# A minibinder and its variants against an Actinomycetes translation initiation inhibitor

The starting design was a helical minibinder of 89 residues, set against a translation initiation inhibitor from Actinomycetes, or possibly one domain of it. All structures and effects on binding described here were computed, and none was measured.

Target sequence: MTIERVKPEGLAPAHGYAHATIATGTRLVHVGGQIANDIDGAIPSPGDHRAQAELALRNLVTALEAAGGQPSDLANITVYIVGLDPRTQEETFAGYGAAAAELKVRSTGFAVIGVAALGHPDALIELTATAVLD

Starting design: SKKDRRIEAKFMLAVRGVAFAGEGVEELEDPEVIAMQKIFEEAKENGISYEKTKKQVLPLLRKVFPEASEEQVKDMFKRLARVMGVVEQ

Modelled complex:
């Protein structure tokens, strides 16, 4: 299994992500949306984008590992943020970045999208992802 | 202003690079962004002071954002330091 990261000449430079990834393998994993909930379904950090981004990425890796993957298999991640502005985006990246460094999540295809609300009333962050396995 | 919005948008993208550009994509990032990431990581790991970190990072920010004012560049450092977990003591 390999992931190639593409640097197109016709686009502004990407930072912290790839404009495209080419993932080669035999099995596609769709990681369902992950929020910052604990085993009981509660969100221990209401109002806290940083803490929620950190736990949501940790939950994403947990789900991926249960499917037989590992963080280096991740090809694309989409970040949904309630109340997106420069400050909440910075807090989100701080939490995401801390977890990514710890869990060895590499740069992927990546999108950041502001939304009005998420399914759980306390959720500020939701992550979806795709991975490719051999 | 339009200039300020452009600087802010470019900064928000650079924050992604400083915060989580991964191993194996360093050739795809601006060298200043990678340099800043490494400076912040060393500061966090080795307990390097906020002021010493600022001294090393500000020249890189000036290079990436040549149209930004000194006030804007200092604000960028403060925001990056908060993102990277390097706290003013």
């Amino acid at each position: 299994m390999t992931i190639e990261r593409v640097k197109p000449e016709g686009l502004a430079p990407a930072h912290g992500y790839a404009h495209a990834t080419i993932a080669t393998g035999t099995r596609l994993v769709h990681v369902g949306g992950q929020i910052a909930n604990d085993i009981d379904g509660a969100i221990p950090s209401p109002g806290d984008h940083r803490a929620q981004a950190e736990l949501a990425l940790r939950n994403l890796v947990t789900a991926l590992e249960a499917a037989g993957g590992q963080p280096s298999d991740l090809a694309n991640i989409t970040v949904y943020i309630v109340g997106l502005d420069p400050r909440t985006q910075e807090e989100t990246f701080a939490g995401y970045g801390a977890a990514a460094a710890e869990l060895k999540v590499r740069s992927t295809g990546f999108a950041v999208i502001g939304v009005a609300a998420l399914g759980h009333p306390d959720a500020l962050i939701e992550l979806t992802a795709t991975a490719v396995l051999d | 202003s339009k200039k300020d919005r452009r600087i802010e948008a470019k900064f928000m993208l650079a924050v992604r690079g400083v915060a989580f550009a991964g191993e194996g994509v360093e050739e795809l990032e601006d060298p200043e962004v990678i340099a800043m990431q490494k400076i912040f990581e060393e500061a966090k790991e080795n307990g390097i002071s906020y002021e010493k970190t600022k001294k090393q990072v500000l020249p890189l920010l000036r290079k990436v954002f040549p149209e930004a004012s000194e006030e804007q560049v200092k604000d960028m450092f403060k925001r990056l330091a908060r993102v990277m977990g390097v706290v003013e003591q």

Helix 1 of the binder laid Met12, Val15, Arg16 and Phe20 along the target helix bearing Phe93. The loop that followed reached target Arg5, Lys7, His15 and Ser107. From helix 4, binder Arg79 and Arg82 formed salt bridges with the target's acidic patch of Glu90 and Glu91, while binder Val83 rested against target Glu90 and Ala94. Each candidate was compared with its parent sequence, the best design up to that point.

## Ala19 to Tyr

Binder Ala19, in helix 1, only grazed target Phe93 and Gly97. Its change to Tyr was predicted to impair binding and was dropped. The candidate could not be placed reliably on the target, so crowding by the ring remained a conjecture.

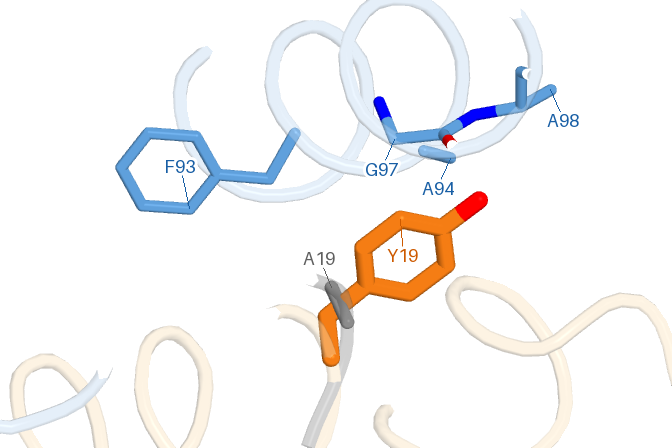
Ala19 to Tyr, with the old side chain gray, the new one orange, and target residues including Phe93 and Gly97 blue. Dashes in these pictures mark polar contacts in a single prediction; the text counts only contacts that most of the models share.

## Leu28 to Arg

In the binder's loop, Leu28 lay against target Arg5 and Lys7. Arg was predicted to be neutral, and Leu stayed. The new side chain merely brushed the target, but binder Glu27 gained a salt bridge with target Lys7, which may have offset the lost packing.

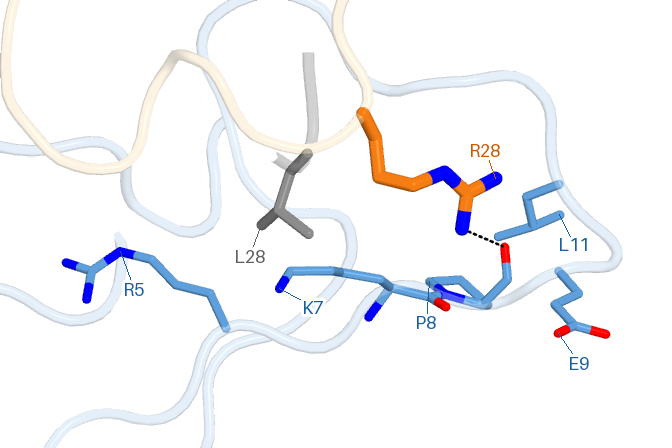
Leu28 to Arg, near target Arg5, Lys7 and Glu9.

## Val25 to Tyr

Binder Val25, also in the loop, touched target Arg5 and Ser107. With Tyr there, predicted affinity was essentially unchanged, and the parent sequence stood. The ring met target Gly16, Arg106 and Ser107, apparently trading one set of contacts for another of similar worth.

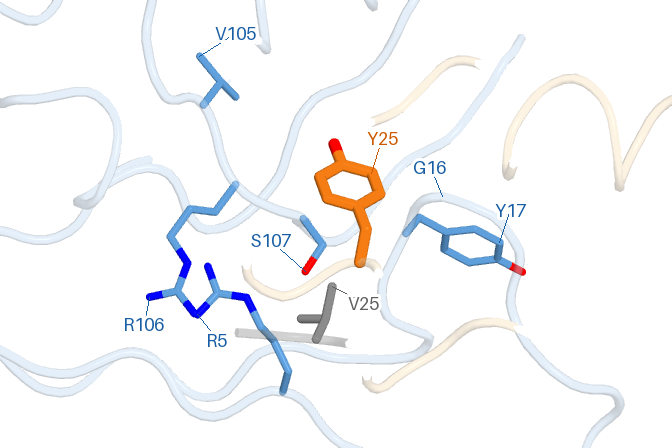
Val25 to Tyr, among target Arg5, Gly16, Arg106 and Ser107.

## Gly24 to Phe and Val33 to Met

Gly24 in the binder's loop had no lasting contact with the target, and Val33 in helix 2 scarcely reached target His15. When they became Phe and Met, respectively, the modelled interaction got stronger, and both changes were carried forward.

Phe24 lay against target Lys104 and Arg106, whose long, cationic side chains can suit an aromatic face. The longer Met33 settled on target His15. Either contact could have helped, and this candidate did not separate them.

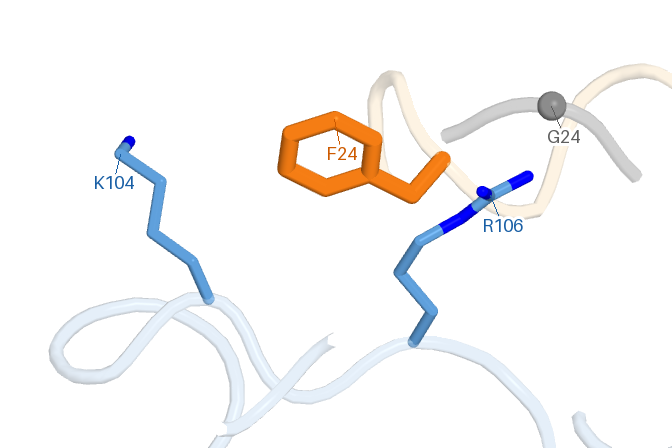
Gly24 to Phe, beside target Lys104 and Arg106.

## Arg79 to Lys

Binder Arg79, in helix 4, leaned on target Glu90 and formed a salt bridge with it. The change to Lys was predicted to be deleterious and was not kept. Lys still touched Glu90, but the bridge was gone, suggesting that the pairing needed the reach and broad guanidinium group of Arg as well as its charge.

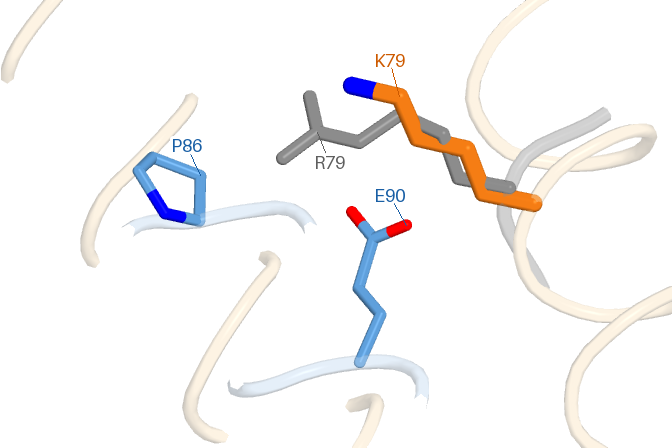
Arg79 to Lys, with target Pro86 and Glu90.

## Gly17 to Tyr

Gly17 of binder helix 1 made only glancing contact with target His15 and Gly16. Predicted affinity fell with Tyr, so Gly remained. The ring reached His15, but binder Met33 lost that partner and binder Phe24 parted from target Lys104. The added bulk seemed to displace contacts worth more than its own.

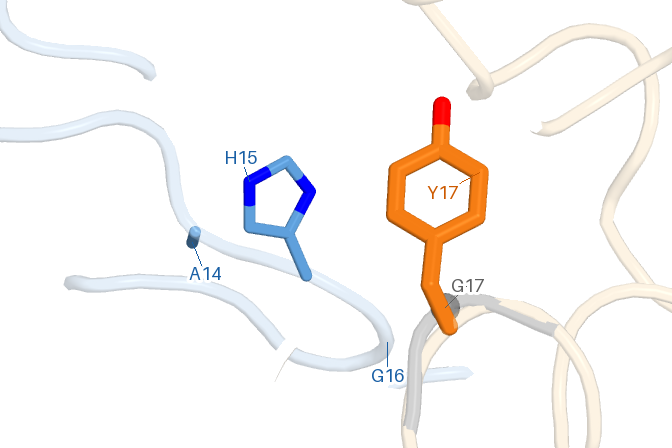
Gly17 to Tyr, near target Ala14, His15 and Gly16.

## Met33 to Arg and Arg79 to Lys

This candidate put Arg in place of binder Met33, which touched target His15, and Lys in place of binder Arg79, the partner of target Glu90. The pair was predicted to impair binding severely and was discarded. No dependable model of the complex emerged. Lys79 alone had cost less, so Arg33 probably added to the damage, although no contacts could show how.

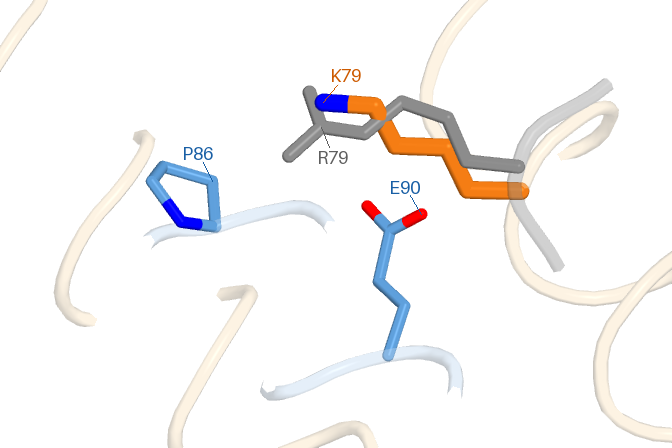
The Arg79 to Lys change, beside target Pro86 and Glu90.

## Asp30 to Pro

Binder Asp30 sat in the loop, just within reach of target His15. Pro made the modelled interaction weaker and was rejected. It pressed against His15, while binder Met33 left that residue and binder Phe24 lost target Lys104. Proline restricts the backbone and may have shifted the loop out of its better arrangement.

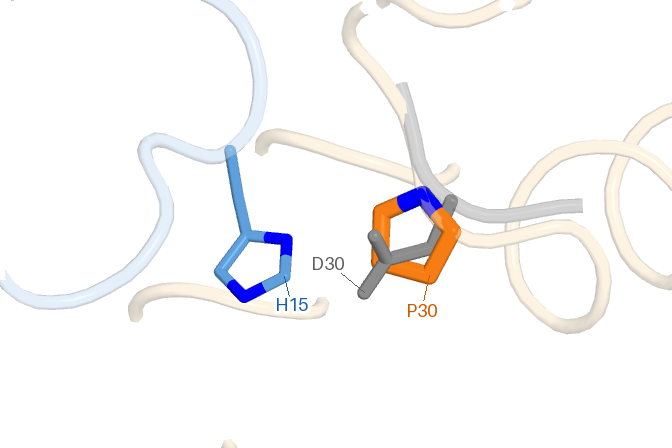
Asp30 to Pro, next to target His15.

## Ala19 to Phe

Binder Ala19, still in light contact with target Phe93 and Gly97, was changed to Phe. Predicted affinity fell sharply, and Ala was retained. The new ring met target Phe93, but binder Phe20 lost target Gly97 and binder Met33 lost target His15. Together with the Tyr result, this suggested too little room between the helices for an aromatic ring.

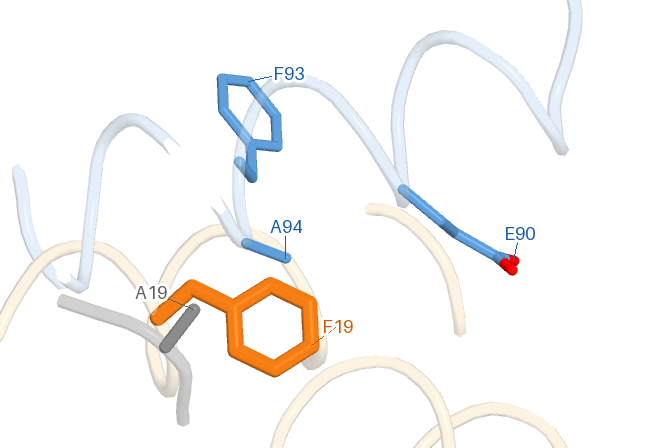
Ala19 to Phe, with target Glu90, Phe93 and Ala94.

## Ala14 to Leu

In binder helix 1, Ala14 skimmed target His15. The change to Leu was predicted to be beneficial and joined the parent sequence.

Leu14 itself made no persistent contact with the target. Elsewhere, binder Met12, Glu27 and Leu28 gained contacts with target Phe93, Arg106 and His15, respectively. The effect may have been indirect, perhaps through packing within the binder, but the contacts did not establish a cause.

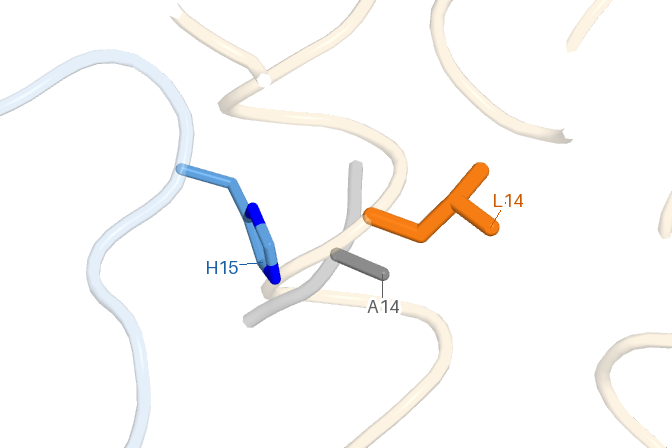
Ala14 to Leu, shown with target His15.

## Arg82 to Glu

Binder Arg82, in helix 4, formed a salt bridge with target Glu91 and a backbone hydrogen bond to target Arg50, while lying near the positive charges of target Arg50 and Arg87. Reversing its charge with Glu was predicted to impair binding, and Arg stayed. Glu82 kept only a faint contact with Arg50. Losing the bridge and adding an acid near the acidic patch probably outweighed any relief from repulsion.

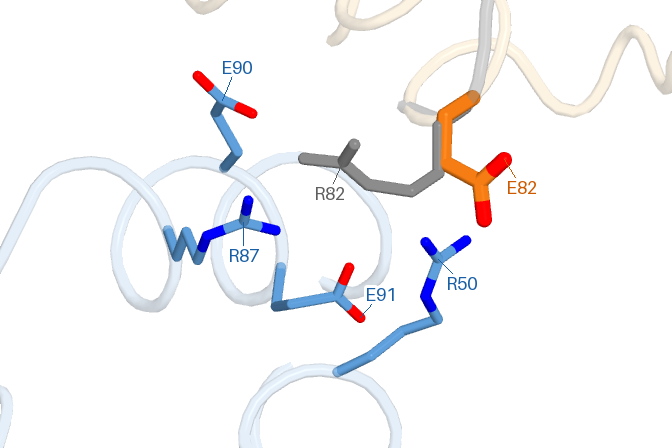
Arg82 to Glu, among target Arg50, Arg87, Glu90 and Glu91.

## Phe24 to Ile

Phe24 in the binder's loop rested on target Lys104 and Arg106. With Ile, the modelled interaction got much weaker, so Phe was kept. Ile touched only Arg106, and binder Met12 lost target Pro86 and Phe93. Hydrophobicity alone seemed insufficient here, since the shorter, branched side chain did not span both basic residues as the flat ring had.

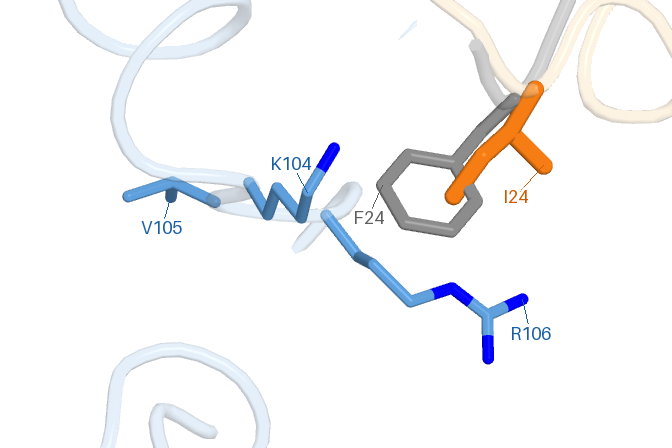
Phe24 to Ile, beside target Lys104, Val105 and Arg106.

## Leu13 to Asp

Leu13 of binder helix 1 had only marginal contact with target His15. Predicted affinity rose when it became Asp, and the change was carried forward.

Asp13 lay against His15 and formed a hydrogen bond with it. Binder Arg16 also gained a hydrogen bond to the His15 backbone and a contact with target Tyr17. A carboxylate is a good partner for an imidazole NH, and it likely helped anchor helix 1 to this target loop.

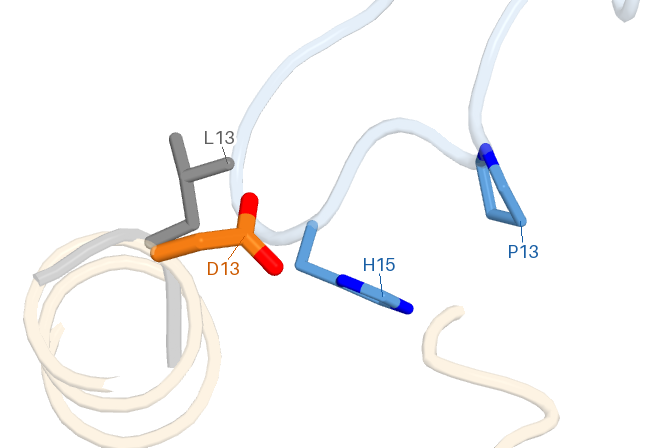
Leu13 to Asp, near target Pro13 and His15.

## Met33 to Tyr

Binder Met33, in helix 2, lay against target His15. Tyr was predicted to be neutral, and the parent sequence kept Met. The ring made the same contact, suggesting that either a thioether or an aromatic group could cover the histidine.

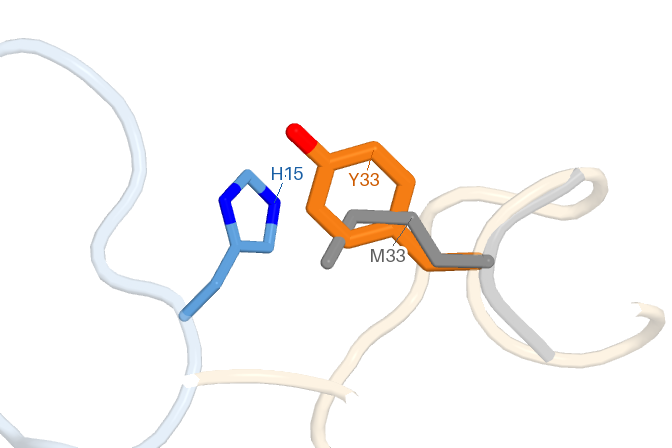
Met33 to Tyr, next to target His15.

## Arg82 to Trp and Val83 to Leu

In the parent sequence, binder Arg82 now formed salt bridges with target Glu90 and Glu91, and binder Val83 touched target Glu90 and Ala94. Changing them to Trp and Leu was predicted to be strongly deleterious, and neither was adopted.

Trp82 contacted target Arg50, Glu91 and Ala94 but could form no salt bridge, and Leu83 kept only Ala94. Binder Asp13 and Arg16 also lost their hydrogen bonds to target His15. Lost charge, added bulk or both may have unsettled the interface.

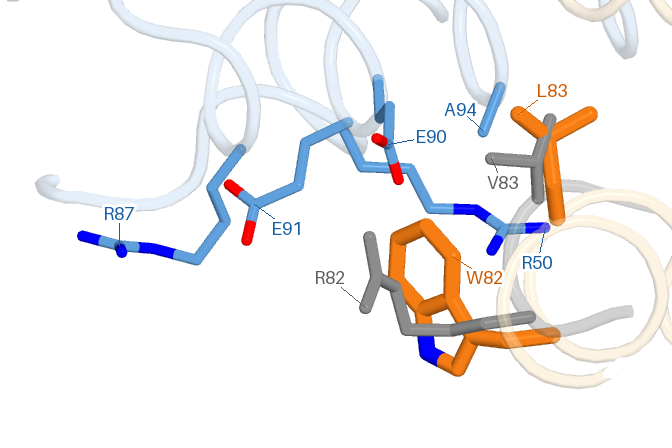
Arg82 to Trp and Val83 to Leu, with target Arg50, Glu90, Glu91 and Ala94.

## Val83 to Lys

Binder Val83, seated against target Glu90 and Ala94, was changed to Lys. Predicted affinity fell steeply, and Val remained. The candidate's placement was too uncertain to read contacts from. Despite the nearby acid, a long, charged side chain may have fitted poorly where a compact, nonpolar one had sat.

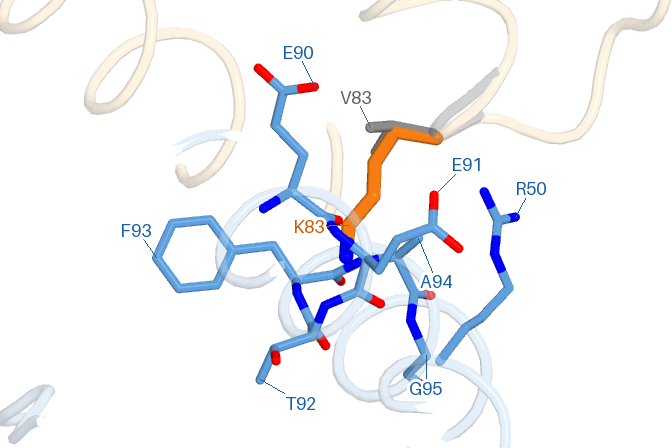
Val83 to Lys, laid onto the parent's pose, near target Glu90, Glu91 and Ala94.

## The resulting design

The best design overall carried Leu13 to Asp, Ala14 to Leu, Gly24 to Phe and Val33 to Met. Its predicted binding was far better than that of the starting design, and its interface was modelled with confidence.

Final sequence: SKKDRRIEAKFMDLVRGVAFAGEFVEELEDPEMIAMQKIFEEAKENGISYEKTKKQVLPLLRKVFPEASEEQVKDMFKRLARVMGVVEQ

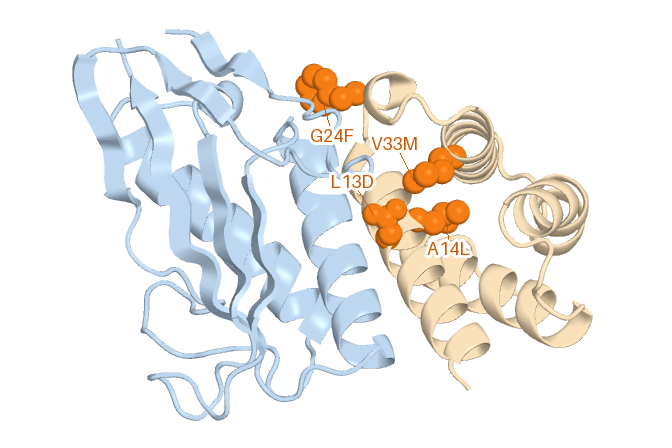
The final complex, with the target pale blue, the binder pale orange, and side chains that differ from the start as orange spheres.

## What this target asks of a binder

The predictions favored a largely nonpolar centre, with binder Met12, Arg16 and Phe20 gathered around target Phe93, although those three positions were never varied. Beside them, small residues were preferred at binder positions 17 and 19.

Target His15 was best served by a hydrogen-bonding Asp at binder position 13, with Met or Tyr at 33. Leu was favored over Ala at binder position 14, apparently indirectly. Target Lys104 and Arg106 suited an aromatic ring at binder position 24, flanked in the final model by salt bridges from binder Glu23 and Glu27. At the target's acidic patch, the predictions favored Arg at binder positions 79 and 82, with a compact Val at 83.

They argued against aromatic rings at binder positions 17 and 19, Ile at 24, Pro at 30, Lys at 79 or 83, Glu at 82, Trp82 paired with Leu83, and probably Arg at 33. Several of these changes made a new contact while costing others, so each gain had to be weighed against the whole modelled interface.